# Side-chain swaps in an antibody Fv against a DNA polymerase beta domain protein

The target is a DNA polymerase beta domain protein region from the Bacteroidota/Chlorobiota group.

Target sequence: METTQNIANKLSKLKVRLKERYPISSMALFGSYARNEQTDTSDVDIMVEFDGKIGIRFIDLANEIEKALGLKVDLVSKKGIKEQYLNTILSDLIYV

Starting Fv, with VH and VL each numbered sequentially: VH: EVQLQQSGPELVKPGASVKVSCKASGYTSTNEFIYWVKQNHGESLEWIAYINLRDEGTFYNQKFQGKATVTLDKSSSTAFMHLNSLTSEDSAVYYCARLGTRSDFWGQGTLVTVSA VL: QAVVTQESALTTSPGETVTLTCRSSTGALADDYYVNWVQEKPDHLFSGLIGVTSNRYPGVPARFSGSLTGDKAVLTITGAQTEDEAIYFCALISSDLQVFGGGTKLTVL

Backbone model:
């Protein structure tokens, strides 16, 4: 089982490479990994913001992160999160 | 397994419109798109458009701007493609496909025949 | 705009290793594109094989592999079988564009 700190460290390093290819402006953990409540079957919930077009390459980005982490990833765009739900997770966010 | 069921074949006259449906079974992912493809008689494939299953954002191939409109009904897990002002050049087999991190599943195709 | 080039046809025999290639007219594939591979079997039976250049989808036989070599994407079938006779399309994917190649008809004799 990966620790929250290990995942955050991996994502921080990965973000540097990803920004070379994707228009990422921010990346944060949320959900069980951000709260240290993850189990062996927990998805890694990741919120991203973009400062450019992403389109269908969103799938490519999600795949790259899954491959790098070796864990199932639920990648969501901040723009796609309903405002009510976003407000409930704001205190949990761990920006990398 | 995820299966996509497309609506049946259409035989229509020039100038008509058709609406092709694409129903997913077992849909739950947030990292997926439905995209649409035209297969011409020469077996070539042309991408038409995609729709993001989470936020319903769409993007069209410029060639199909004004010809095709794609939509999603989340309550029925059904995507739609509407083709307007049909000509004989629109006669083709049309596919929907569901692209995600772990899948690229295709529907069975919908034959559209435009005949005077 | 990009033109995606594939071999029109290839012939192989059961047990042989065959490679199919996919090239963009606009240059190297490594920086801005990922490549997907799709198989069309008879009666218009399409299924995805490879996503993100090299990621084999679940259920796809291990004899299929994807890679990027220099300026081209490659689909390799290691130990081809008669059931692999099909048309293989690559698709180049970027933020604004998804373009299919013309397809390679693979014959297994």
């Amino acid at each position: 089982m990966e620790t929250t700190q290990n995942i955050a460290n991996k994502l921080s390093k990965l973000k540097v490479r990803l920004k070379e290819r994707y228009p990422i402006s921010s990346m944060a953990l949320f959900g069980s990994y951000a709260r240290n409540e993850q189990t062996d079957t927990s998805d890694v919930d990741i919120m991203v913001e973009f400062d450019g077009k992403i389109g269908i390459r969103f799938i490519d980005l999600a795949n790259e992160i899954e491959k790098a982490l070796g864990l199932k990833v639920d990648l969501v765009s901040k723009k796609g999160i309903k405002e009510q739900y976003l407000n409930t997770i704001l205190s949990d966010l761990i920006y990398v | 397994e995820v299966q996509l069921q497309q609506s049946g074949p259409e035989l229509v006259k020039p100038g008509a419109s058709v609406k092709v449906s694409c129903k997913a079974s077992g849909y739950t992912s947030t990292n997926e798109f439905i995209y649409w493809v035209k297969q011409n008689h020469g077996e070539s494939l042309e991408w038409i458009a995609y729709i993001n299953l989470r936020d319903e954002g769409t993007f069209y191939n410029q060639k199909f701007q004004g010809k095709a409109t794609v939509t999603l009904d989340k309550s029925s897990s059904t995507a739609f493609m509407h083709l307007n002002s049909l000509t004989s050049e629109d006669s083709a087999v049309y596919y929907c496909a569901r692209l995600g991190t772990r899948s690229d599943f295709w529907g069975q195709g919908t034959l559209v025949t435009v005949s005077a | 705009q990009a033109v995606v080039t594939q071999e029109s046809a290839l012939t192989t025999s059961p047990g042989e290793t065959v490679t199919l290639t996919c090239r963009s007219s606009t240059g190297a594939l490594a920086d801005d594109y990922y490549v997907n591979w799709v198989q069309e079997k008879p009666d218009h039976l399409f299924s995805g094989l490879i996503g993100v250049t090299s990621n084999r989808y679940p259920g796809v036989p291990a004899r299929f592999s994807g890679s990027l070599t220099g300026d081209k994407a490659v689909l390799t079938i290691t130990g081809a079988q008669t059931e692999d006779e099909a048309i293989y399309f690559c698709a180049l994917i970027s933020s604004d564009l998804q373009v299919f190649g013309g397809g390679t008809k693979l014959t297994v004799l």

All structures and binding outcomes here are computed predictions, with no experimental measurements behind them.

## Round 1: VL S95M

VL S95M is predicted to be detrimental to binding relative to the starting design, our first reference. In CDR-L3, VL Ser95 only grazes target Ile54, Ile56 and Arg57. The methionine variant has no reliably modelled binding geometry, so the cause is unclear.

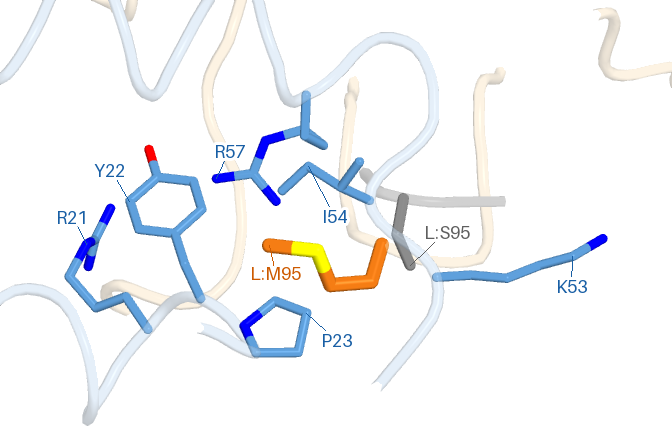
VL S95M near target Ile54 and Arg57, with the old side chain gray, the new one orange and target residues blue. These views use one predicted model apiece and draw its polar contacts as dashes; the text counts only contacts that most of the models share.

## Round 2: VL V52H

The VL V52H variant is predicted to be a better binder and becomes the reference. In CDR-L2, VL Val52 packs against target Asn63 alone. Histidine keeps that contact, extends to target Asp60 and Glu64, and hydrogen-bonds to Asp60. A polar ring that can donate a hydrogen bond plausibly suits this acidic helix face better than a short hydrocarbon.

Elsewhere, VL Asn55 gains a hydrogen bond to target Asn63, VL Tyr34 loses one to target Tyr22, and VH Arg102 comes close to the like-charged target Lys72.

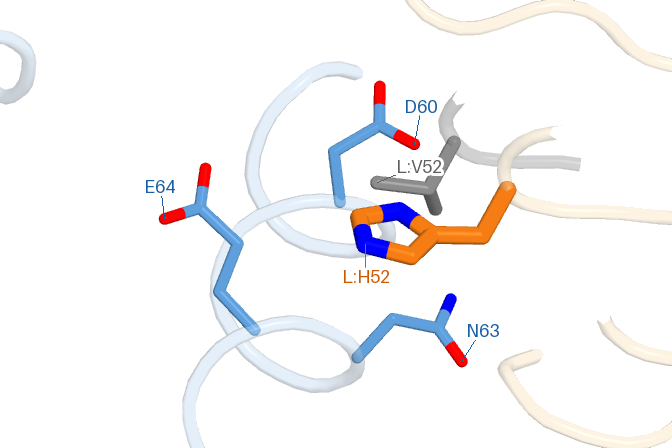
VL V52H with target Asp60, Asn63 and Glu64.

## Round 3: VH N31R

The predicted effect of VH N31R is much weaker binding. VH Asn31, in CDR-H1, rests against target Phe58. Arginine may be too long for this spot, but the variant cannot be placed on the target with enough certainty to tell.

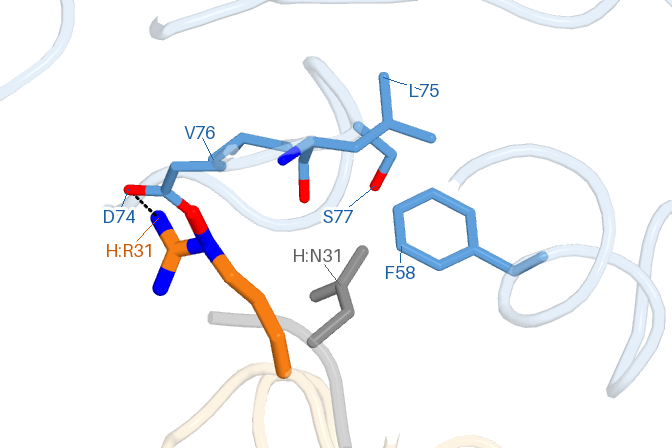
VH N31R near target Phe58, Asp74 and Leu75.

## Round 4: VH T101R

VH T101R is expected to benefit binding, and it joins VL His52 in the reference. In CDR-H3, VH Thr101 only skims target Ile59, Ala62, Asn63 and Glu66. Arginine packs against Ala62, forms a salt bridge with Glu66, and hydrogen-bonds to Asn63 and the backbone of target Val73. Its length and positively charged tip appear to engage partners that threonine hardly reaches.

VH Arg102 also no longer sits close to target Lys72. The gain comes despite lost hydrogen bonds from VL Tyr34 to target Arg21 and from VL Asn55 to target Asn63.

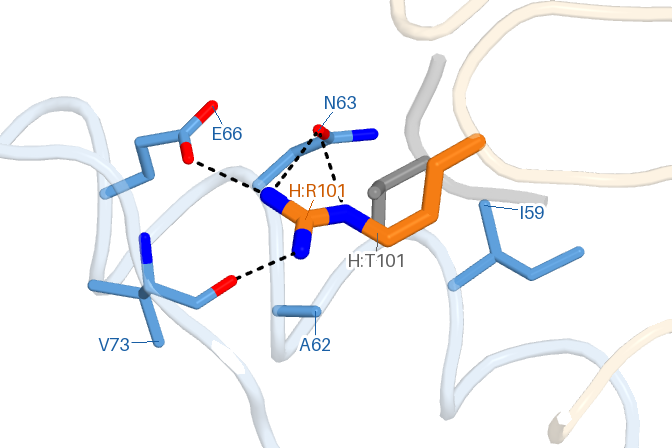
VH T101R with target Ala62, Asn63, Glu66 and Val73.

## Round 5: VL N55Q

The VL N55Q variant is predicted to bind less well than the reference. Either amide at this CDR-L2 position makes only glancing contact with target Asn63. VH Arg102 gains a salt bridge with target Glu66, and VL Asp96 now lies against target Lys53, so the contacts do not explain the decline.

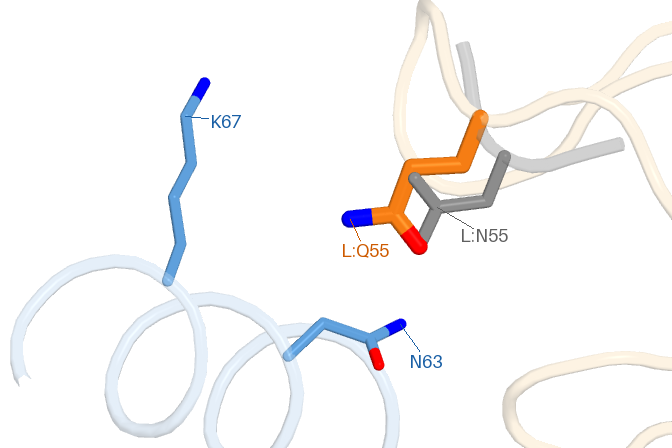
VL N55Q near target Asn63 and Lys67.

## Round 6: VL Q98W

The expected effect of VL Q98W is weaker binding. VL Gln98, in CDR-L3, just brushes target Ile56, whereas tryptophan packs against it. The salt bridge from VH Arg102 to target Glu66 appears again, but VL Tyr34 stops packing against target Glu64. The bulky ring may buy its local contact at the expense of the fit nearby.

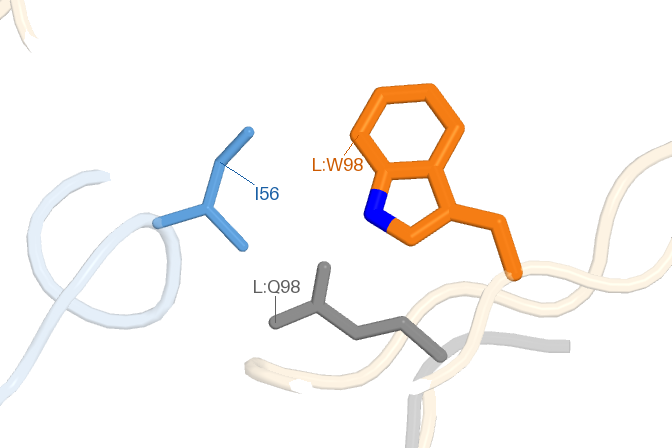
VL Q98W beside target Ile56.

## Round 7: VH F33W

VH F33W is predicted to be highly detrimental to binding. In CDR-H1, VH Phe33 covers target Gly55, Ile56 and Ile59, a largely nonpolar patch at the start of a helix. Tryptophan yields no trustworthy model of the complex, and its larger ring may simply not fit.

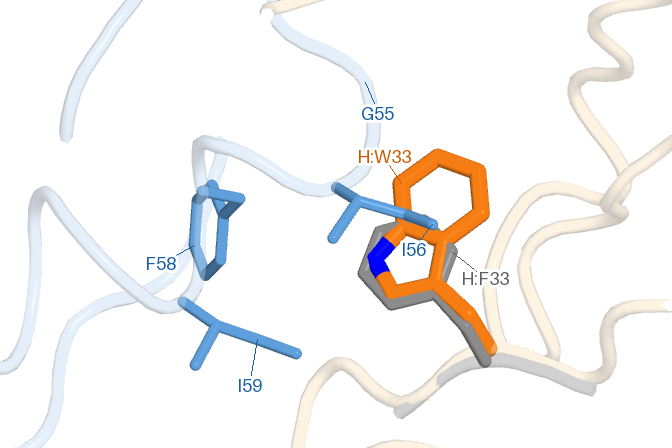
VH F33W near target Gly55, Ile56, Phe58 and Ile59.

## Round 8: VL Y34G

The VL Y34G variant is predicted to be a far worse binder than the reference. VL Tyr34, in CDR-L1, lies against target Asp60 and Glu64 and hydrogen-bonds to Glu64. Glycine retains only a faint contact with Asp60. VL His52 also stops packing against target Asn63, although VL Ser95 settles against target Ile54. The tyrosine probably supplies both surface coverage and a donor for the acidic patch.

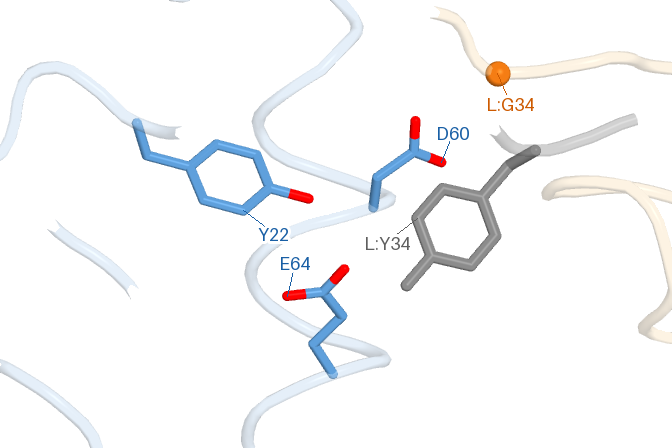
VL Y34G with target Tyr22, Asp60 and Glu64.

## Round 9: VH F33L

The computed effect of VH F33L is a large drop in binding. Leucine keeps phenylalanine's contacts with target Ile56 and Ile59 but loses Gly55, and the hydrogen bond from VH Arg101 to target Asn63 gives way to simple packing. With both a larger and a smaller hydrophobic residue faring badly, the site seems to need phenylalanine's particular size and flat shape.

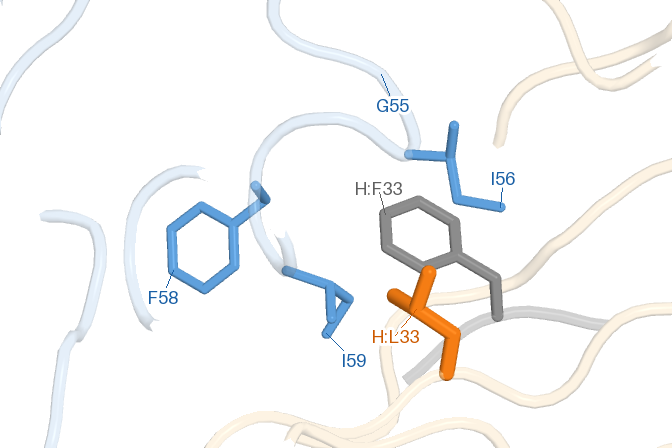
VH F33L with target Gly55, Ile56 and Ile59.

## Round 10: VH R101Y

VH R101Y is expected to harm binding severely. Tyrosine packs against target Ala62 and Asn63 but gives up arginine's salt bridge with Glu66 and its hydrogen bonds to Asn63 and the Val73 backbone. VL Tyr34 also loses its packing against target Glu64. Bulk evidently cannot stand in for a charged hydrogen-bond donor here.

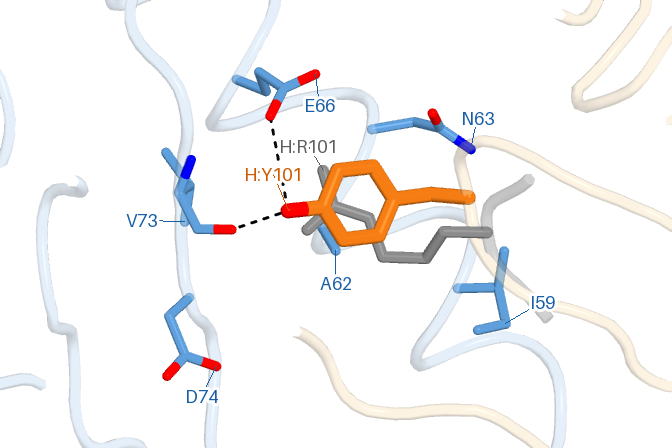
VH R101Y with target Ala62, Asn63, Glu66 and Val73.

## Round 11: VL S54G

The VL S54G variant is predicted to bind more weakly than the reference. Neither residue at this CDR-L2 position touches the target consistently, so the contacts offer no explanation. Glycine might loosen the loop carrying VL His52, but that is conjecture.

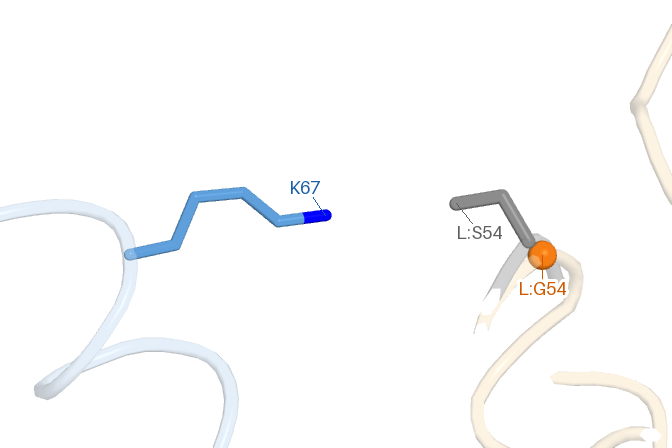
VL S54G with target Lys67.

## Round 12: VL I93L

With VL I93L, binding is expected to be neither stronger nor weaker, and the reference keeps isoleucine. In CDR-L3, VL Ile93 packs against target Ile56, while leucine only brushes Ile56, Arg57 and Asp60. A new salt bridge between VL Asp32 and target Arg21 may offset the looser packing.

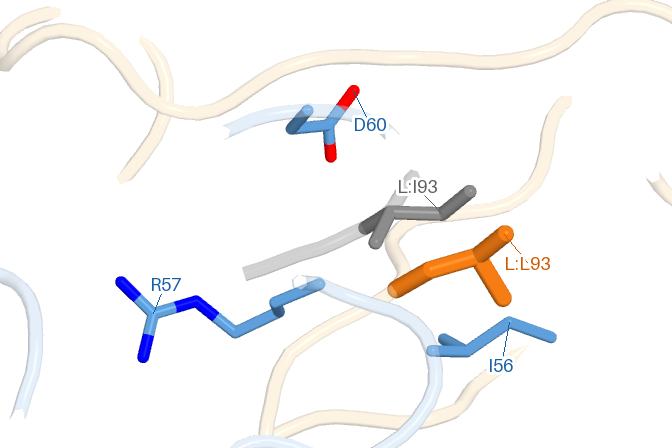
VL I93L with target Ile56, Arg57 and Asp60.

## Round 13: VH L99I

VH L99I is predicted to be neutral for binding and is not carried forward. Both isomers pack against target Ile56 and Ile59 from CDR-H3, suggesting that nonpolar bulk matters more here than where the side chain branches.

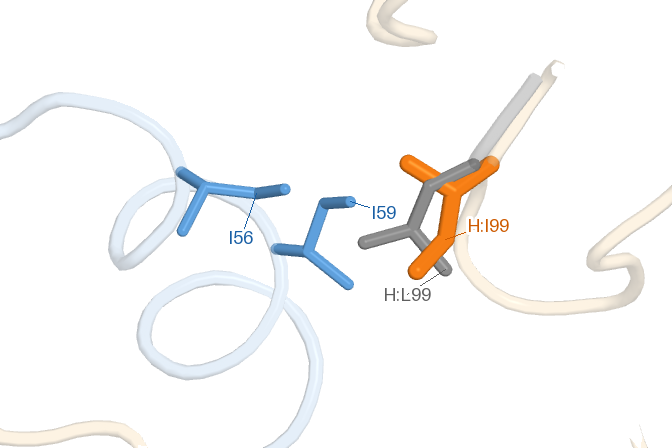
VH L99I with target Ile56 and Ile59.

## Round 14: VH Y50D

The VH Y50D variant is predicted to be a far better binder and becomes the reference. In CDR-H2, VH Tyr50 packs against target Ile56, and aspartate contacts both Ile56 and Gly55. Framework residue VH Trp47 now reaches target Ile56 too, and VH Asp55 meets target Lys79.

Removing the large ring may let the target seat more closely. A carboxylate could also suit the partial positive charge at the start of the target helix, although the aspartate shows no hydrogen bond or salt bridge. This swap alone cannot separate size from charge.

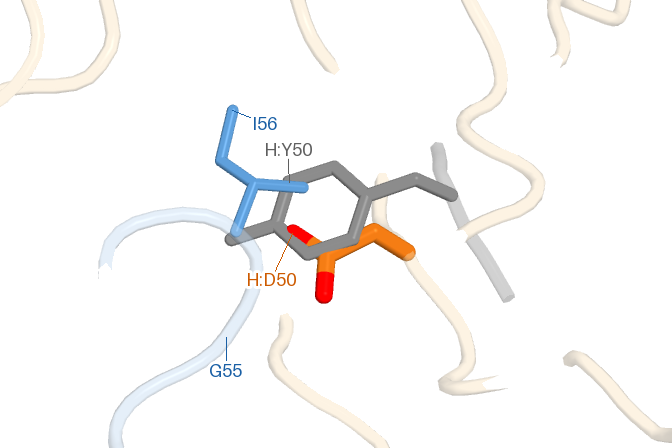
VH Y50D with target Gly55 and Ile56.

## Round 15: VH R101N

The predicted effect of VH R101N is weaker binding. In the reference, arginine now packs against target Ile59 as well as Ala62 and retains its salt bridge and hydrogen bonds. Asparagine only grazes Ile59, Asn63 and Glu66, and a regained hydrogen bond from VL Asn55 to target Asn63 does not make up the difference. Like threonine, it is probably too short, and it lacks the charge.

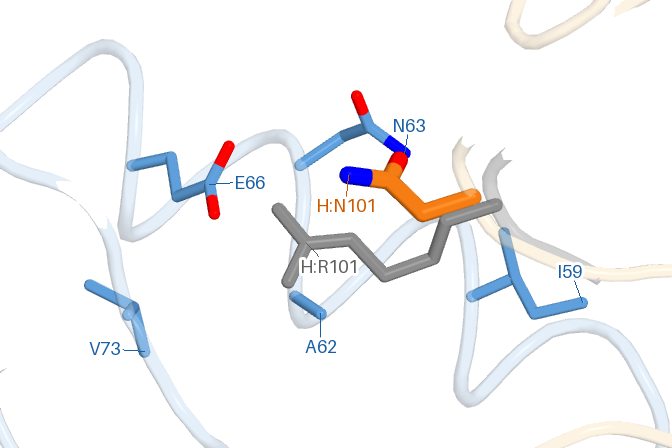
VH R101N with target Ile59, Asn63, Glu66 and Val73.

## Round 16: VL H52V

VL H52V, a return to the starting residue, is expected to be highly detrimental to binding. Valine contacts only target Asn63, giving up histidine's packing and hydrogen bond with Asp60. VH Asp50 also loses contact with target Gly55, and VL Tyr34 stops packing against target Glu64. This suggests that histidine helps position the wider interface.

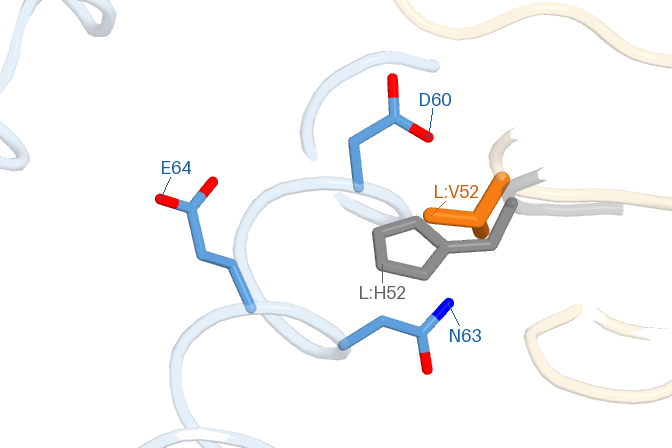
VL H52V with target Asp60, Asn63 and Glu64.

## The resulting design

The best design carries VH Y50D + VH T101R + VL V52H. It is predicted to bind far better than the starting Fv, with a confidently modelled interface.

Final sequence: VH: EVQLQQSGPELVKPGASVKVSCKASGYTSTNEFIYWVKQNHGESLEWIADINLRDEGTFYNQKFQGKATVTLDKSSSTAFMHLNSLTSEDSAVYYCARLGRRSDFWGQGTLVTVSA VL: QAVVTQESALTTSPGETVTLTCRSSTGALADDYYVNWVQEKPDHLFSGLIGHTSNRYPGVPARFSGSLTGDKAVLTITGAQTEDEAIYFCALISSDLQVFGGGTKLTVL

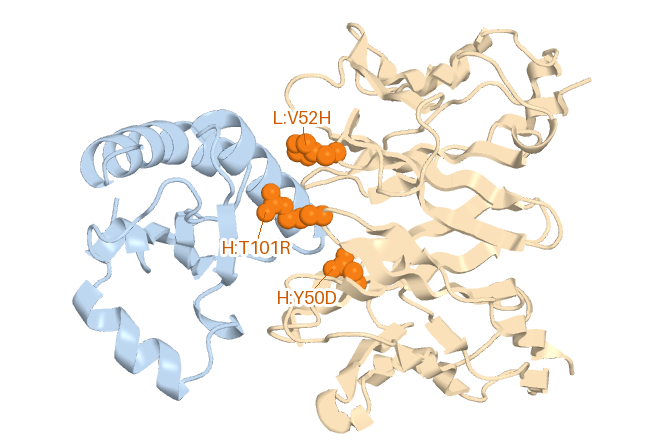
The final complex, with the target pale blue, the Fv pale orange and the side chains changed by VH Y50D + VH T101R + VL V52H as orange spheres.

## What this target wants

The predictions favor close, uncrowded packing around target Gly55, Ile56, Phe58 and Ile59. That means phenylalanine at VH 33, leucine or isoleucine at VH 99 and VL 93, and aspartate over tyrosine at VH 50, alongside VH Trp47. At the edge, VH Asn31 contacts target Phe58 and hydrogen-bonds to the Leu75 backbone.

Along the polar helix face, they favor hydrogen-bond donors with enough reach: VL His52 for target Asp60, VL Tyr34 for target Glu64, and VH Arg101 for target Asn63, Glu66 and the Val73 backbone.

They disfavor shrinking those donors, putting tyrosine at VH 101, resizing VH Phe33, and the larger side chains tried at VH 31, VL 95 and VL 98. VL Ser54 and VL Asn55 also fare better than their replacements, despite making little or no contact with the target.